Substitutions in a minibinder against an L-cystine transport ATP-binding protein

A surface that mixes lysines and arginines with exposed nonpolar groups poses a double problem: a binder must cover the greasy parts without stranding charges away from water. This site on the bacterial L-cystine transport system ATP-binding protein is such a surface, and the binder is a helical miniprotein of 94 residues.

Target sequence: MDYVLETKDIRKKINGKTILDGVSLSVKEGEVVVILGPSGSGKTTFLRTLNFLNPADSGTVNIAGTVVDSARHTKKSVLKLRRKTGMVFQNYNLFKNRTVIQNITDGLTVVRKIKKEEARNRAMELLERVNLTDKADSYPDQLSGGQQQRVGICRALALQPEVILFDEPTSALDPELVGGVLNVMRDVASTGITMIVVTHEIRFARDVADTVVYMEDGKIVESGSPKDVLDKPKNEKTIRFLRSLLNDYSEYYI

Starting binder sequence: NDEIDKVFEEADEALEGMPNVKEFFKLAKKELKELMKKAKKRGIDIKDLLDEFEEVSEGFYEALDDGDLDEAAEVLYIIMQFMIEGIVEEINSQ

Every structure and effect reported here comes from computational prediction, not measurement. Each step is made on, and ranked against, the best design so far.

Step 1 is E52Y, in binder helix 3, where Glu52 forms a salt bridge with target Arg82. The modelled interface after E52Y is plausibly far less stable. The variant cannot be placed reliably on the target, so its contacts are unknown, though losing the charge pair is a reasonable suspect. Glu52 stays.

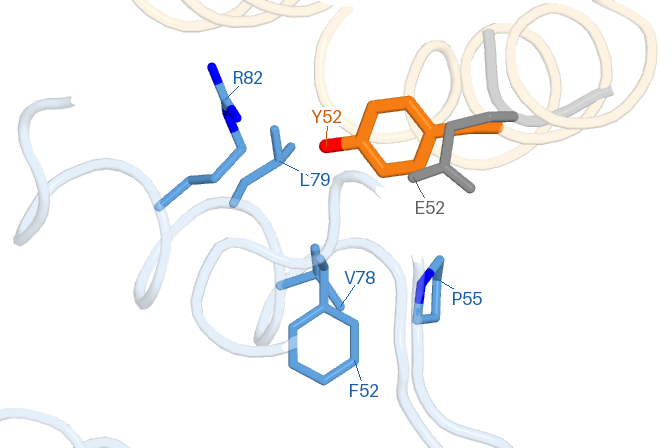
E52Y near target Leu79 and Arg82, with the old side chain gray, the new one orange and target residues blue. Each close-up shows one of several predicted models, with close polar atoms joined by dashes; the description keeps to bonds found in a majority of the models.

Step 2 is E55D+E74D+V75M. Binder Glu55 grazes target His73 and Lys75; in helix 4, Glu74 pairs with target Arg83 and touches Val111, while Val75 rests on target Leu79. Should these substitutions be made, recognition is predicted to continue essentially unaltered. Asp74 keeps both partners and adds a salt bridge to target Lys113, Met75 still meets Leu79, and Asp55 remains peripheral. Similar chemistry seems to do a similar job, and none is kept.

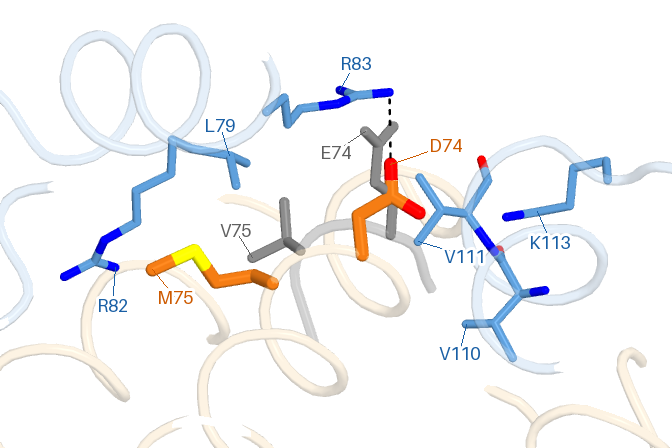
E74D and V75M with target Leu79, Arg83, Val111 and Lys113.

Step 3 is E55S+Q81L. Binder Glu55 only skims target His73 and Lys75, as Gln81 does target Phe95 and Arg155. Checked in silico, the pair looks like a wash. Ser55 makes a backbone hydrogen bond with Lys75 and Leu81 settles against Phe95, but binder Ile78 loses target Arg82. Gains and loss may cancel, and the starting design stands.

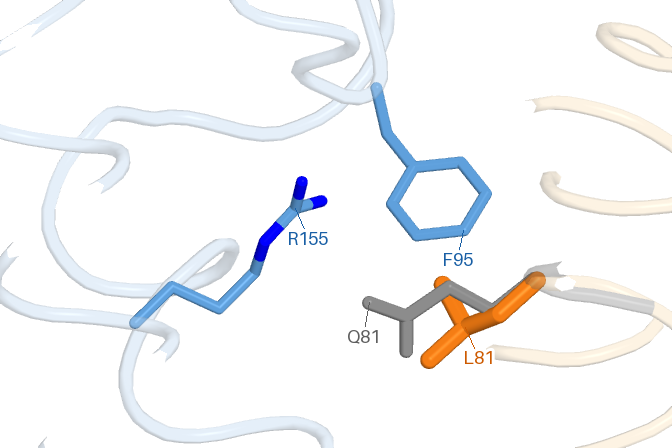
Q81L beside target Phe95 and Arg155.

Step 4 is L27S, in binder helix 2, where Leu27 just reaches target Asn97 and Arg98. The variant is expected to bind more tightly than the best design so far. Ser27 sits against Arg98, and a small polar group probably suits this polar loop better than leucine does. L27S is carried forward.

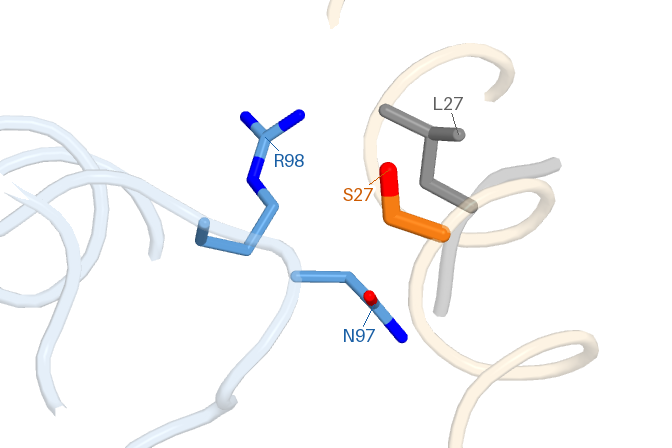
L27S beside target Asn97 and Arg98.

Step 5 is E31F+E71Y+I78M. Binder Glu31 lies against target Phe95 and Lys96, hydrogen bonding to the latter's backbone. Glu71 touches target Leu79, and Ile78 touches target Leu79 and Arg82. Against the target, this variant performs worse in the model. Phe31 keeps the packing without the hydrogen bond, Tyr71 makes only glancing contact, and Met78 trades Arg82 for target Arg83. The missing bond may matter, but the effects cannot be separated. All are dropped.

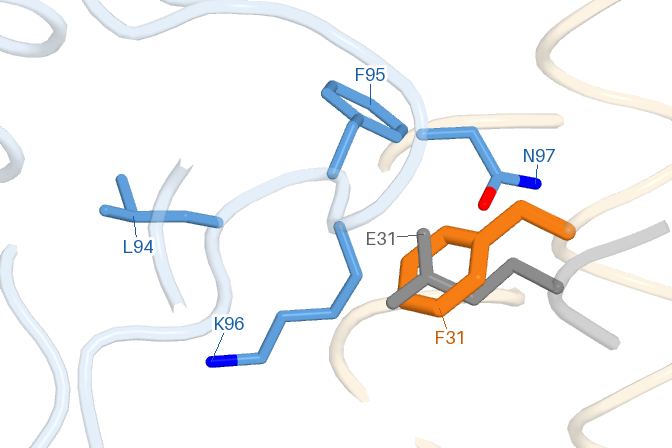
E31F with target Phe95, Lys96 and Asn97.

Step 6 is E23F+D70N. Binder Glu23 brushes target Arg98, and Asp70 holds target Lys113 through a salt bridge and a backbone hydrogen bond. The computed interface after this pair is plausibly less stable. Asn70 hydrogen bonds to Lys113 without pairing charges, Phe23 gains nothing, and binder Ser27 loses Arg98. Removing acids near basic groups is a likely cost, and neither substitution is kept.

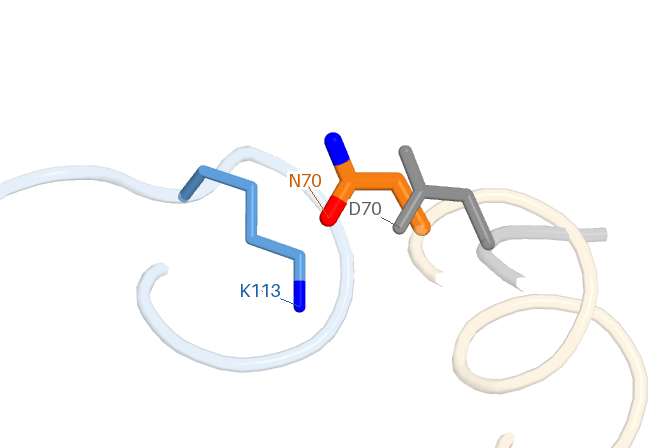
D70N next to target Lys113.

Step 7 is F24V+I78D. Binder Phe24 leans on target Phe95 and Asp106, and Ile78 on target Leu79 and Arg82. Should both be made, predicted recognition will improve greatly. Val24 meets target Asp106 and Val110, while Asp78 retains Leu79 and forms a salt bridge with target Arg83. Binder Glu23 and Ser27 now bond to target Arg98, and binder Lys30 reaches target Asn97, although helix 4 gives up some packing. Less bulk may let helix 2 settle, and an acid may suit the arginines, but neither substitution is tested alone. Both are carried forward.

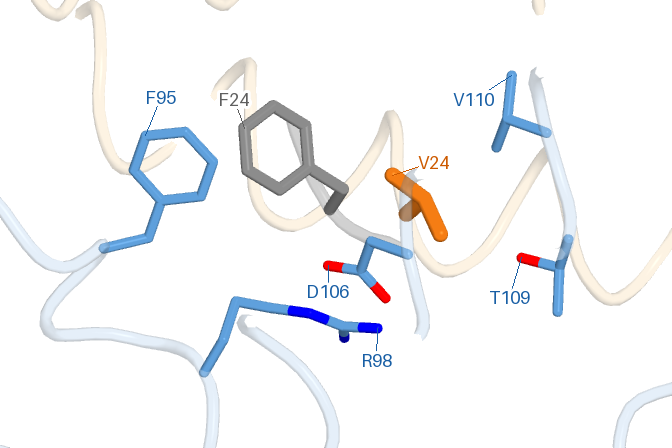
F24V among target Phe95, Arg98, Asp106 and Val110.

Step 8 is A28L+E85F+V88M. Binder Ala28 has no consistent partner, Glu85 now touches target Leu53 and Phe89 and pairs with Arg82, and Val88 meets target Asn93. Checked in silico, the set looks like an upgrade. Leu28 reaches target Phe95, Phe85 lies among target Phe89, Asn93, Phe95 and Arg155, and Met88 stays on Asn93. Salt bridges rearrange too: binder Asp78 takes target Arg82 and binder Glu71 takes target Arg83, while those from binder Glu23 to target Arg98 and binder Glu74 to target Lys113 lapse. Fuller burial of the target's aromatic rings may explain the gain. All three are kept.

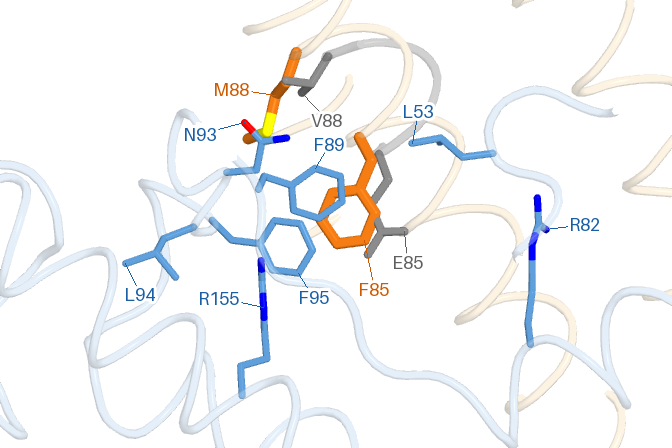
E85F and V88M with target Phe89, Asn93, Phe95 and Arg155.

Step 9 is N20E, where binder Asn20 grazes target Thr109 and Lys116. By prediction, the variant should bind about as well as the best design so far. Glu20 lies against Lys116 without a salt bridge, perhaps why the charge adds little. Asn20 stays.

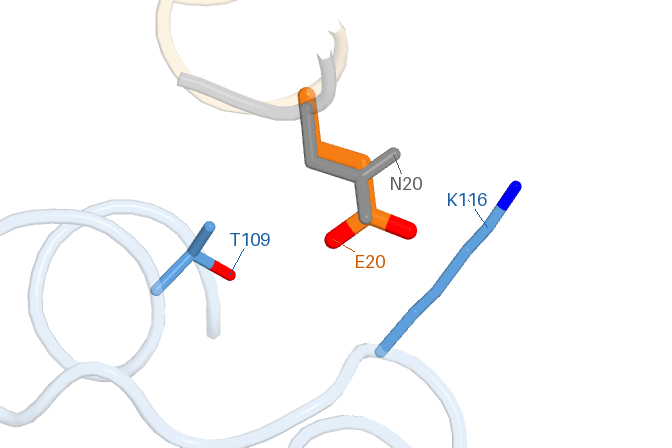
N20E near target Thr109 and Lys116.

Step 10 is V24I, with binder Val24 resting on target Asp106 and Val110. In the model, this variant performs on par with the best design so far. Ile24 also reaches target Thr109, while binder Glu71 loses its bridge to target Arg83. An extra carbon seems tolerated, but Val24 is retained.

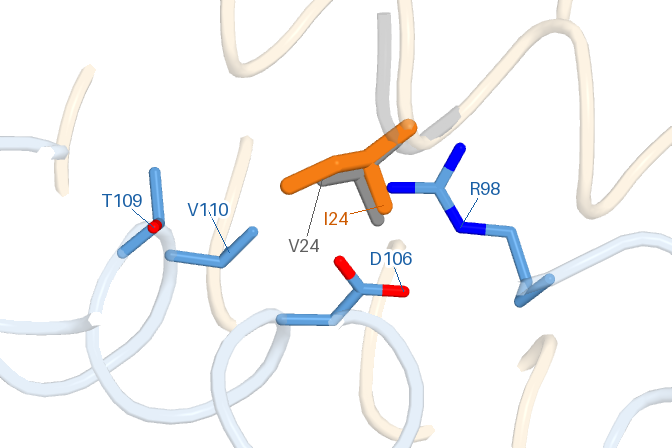
V24I with target Asp106, Thr109 and Val110.

Step 11 is V56W, in helix 3, where binder Val56 touches target Lys75. The predicted interface is plausibly as stable as before. Trp56 adds contact with target Val78, and binder Glu55 pairs with Lys75. These added contacts do not explain the flat result, and Val56 stays.

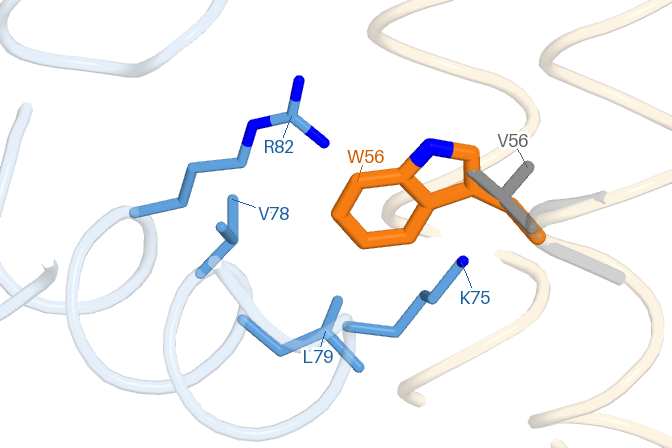
V56W near target Lys75 and Val78.

Step 12 is E74M+Y77R. Binder Glu74 pairs with target Arg83 and touches Val111. Binder Tyr77 covers target Asp106, Gly107, Val110 and Val111, hydrogen bonding to the Gly107 backbone. Should both substitutions be made, recognition is expected to deteriorate sharply. Met74 keeps only Val111, Arg77 keeps Gly107 and Val110 without the hydrogen bond, and binder Asp78 switches from target Arg82 to Arg83. Lost anchoring and a more positive charge facing a basic surface could both contribute. The pair is dropped.

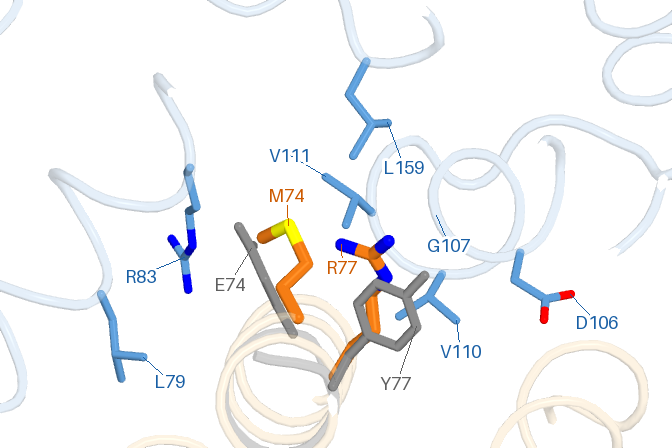
E74M and Y77R with target Arg83, Gly107, Val110 and Val111.

Step 13 is E55K+Y77F+F85L. Binder Glu55 skims target Lys75, Tyr77 bonds to target Gly107, and Phe85 spans the target's aromatic patch and Arg155. Checked in silico, this looks like a downgrade. Phe77 preserves the packing but lacks the bonding hydroxyl, Leu85 no longer reaches Arg155, and Lys55 stays marginal. Binder Glu71 shifts from target Arg83 to Lys76. Several of these changes could share the cost, and none is kept.

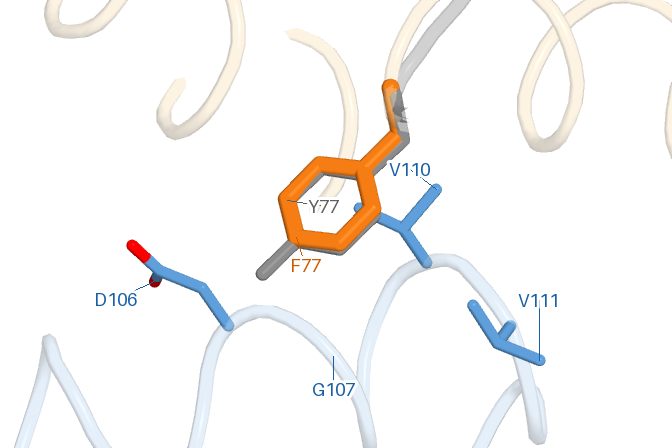
Y77F against target Asp106, Gly107, Val110 and Val111.

Step 14 is V24R+E31S. Binder Val24 sits on target Asp106 and Val110, while Glu31 contacts target Phe95 and hydrogen bonds to Lys96 and Asn97. The variant is predicted to bind far less tightly. Arg24 pairs with Asp106 but crowds the like charge of target Arg98. Ser31 keeps a hydrogen bond to Asn97 but loses those to the backbone. Binder Val21 also loses target Val110, and binder Lys30 and Glu34 lose Asn97, suggesting that repulsion, shorter reach or both unseat helix 2. Neither is kept.

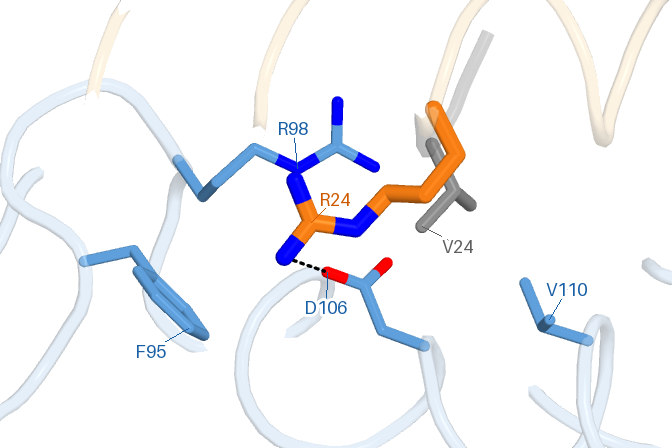
V24R among target Arg98, Asp106 and Val110.

The best design overall is the step 8 variant, carrying F24V+L27S+A28L+I78D+E85F+V88M. It ranks far above the start, with a confidently predicted interface.

Final binder sequence: NDEIDKVFEEADEALEGMPNVKEVFKSLKKELKELMKKAKKRGIDIKDLLDEFEEVSEGFYEALDDGDLDEAAEVLYDIMQFMIFGIMEEINSQ

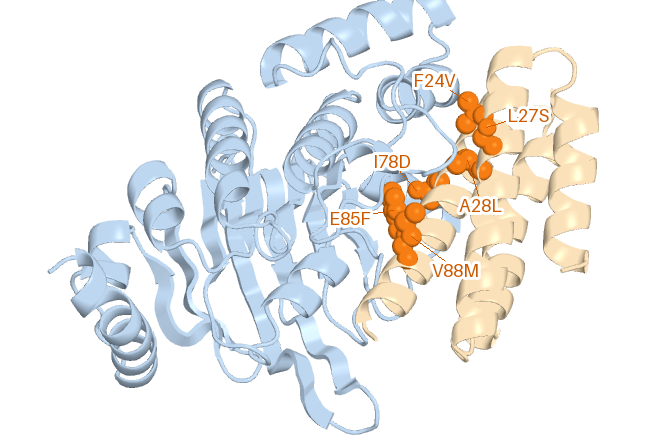
The final complex, with the target pale blue, the binder pale orange and side chains that differ from the start as orange spheres.

The predictions favor an interface carried by binder helices 2 and 4, though most evidence comes from grouped substitutions. On helix 2, they favor valine or isoleucine at 24, a small polar residue at 27 facing target Arg98, and glutamate at 31 to bond with the target's loop backbone. Around target Phe95, they favor nonpolar cover from binder Leu28, Ile84 and Phe85. Helix 4 does best with tyrosine at 77, offering both ring and hydroxyl, and acids at 70, 74 and 78 facing target Lys113, Arg83 and Arg82. Extra contact at binder positions 20 and 56 brings no clear gain. The predictions argue against tyrosine in place of binder Glu52, and against combinations that put arginine at 24 or 77 or remove the acids at 31, 70 or 74.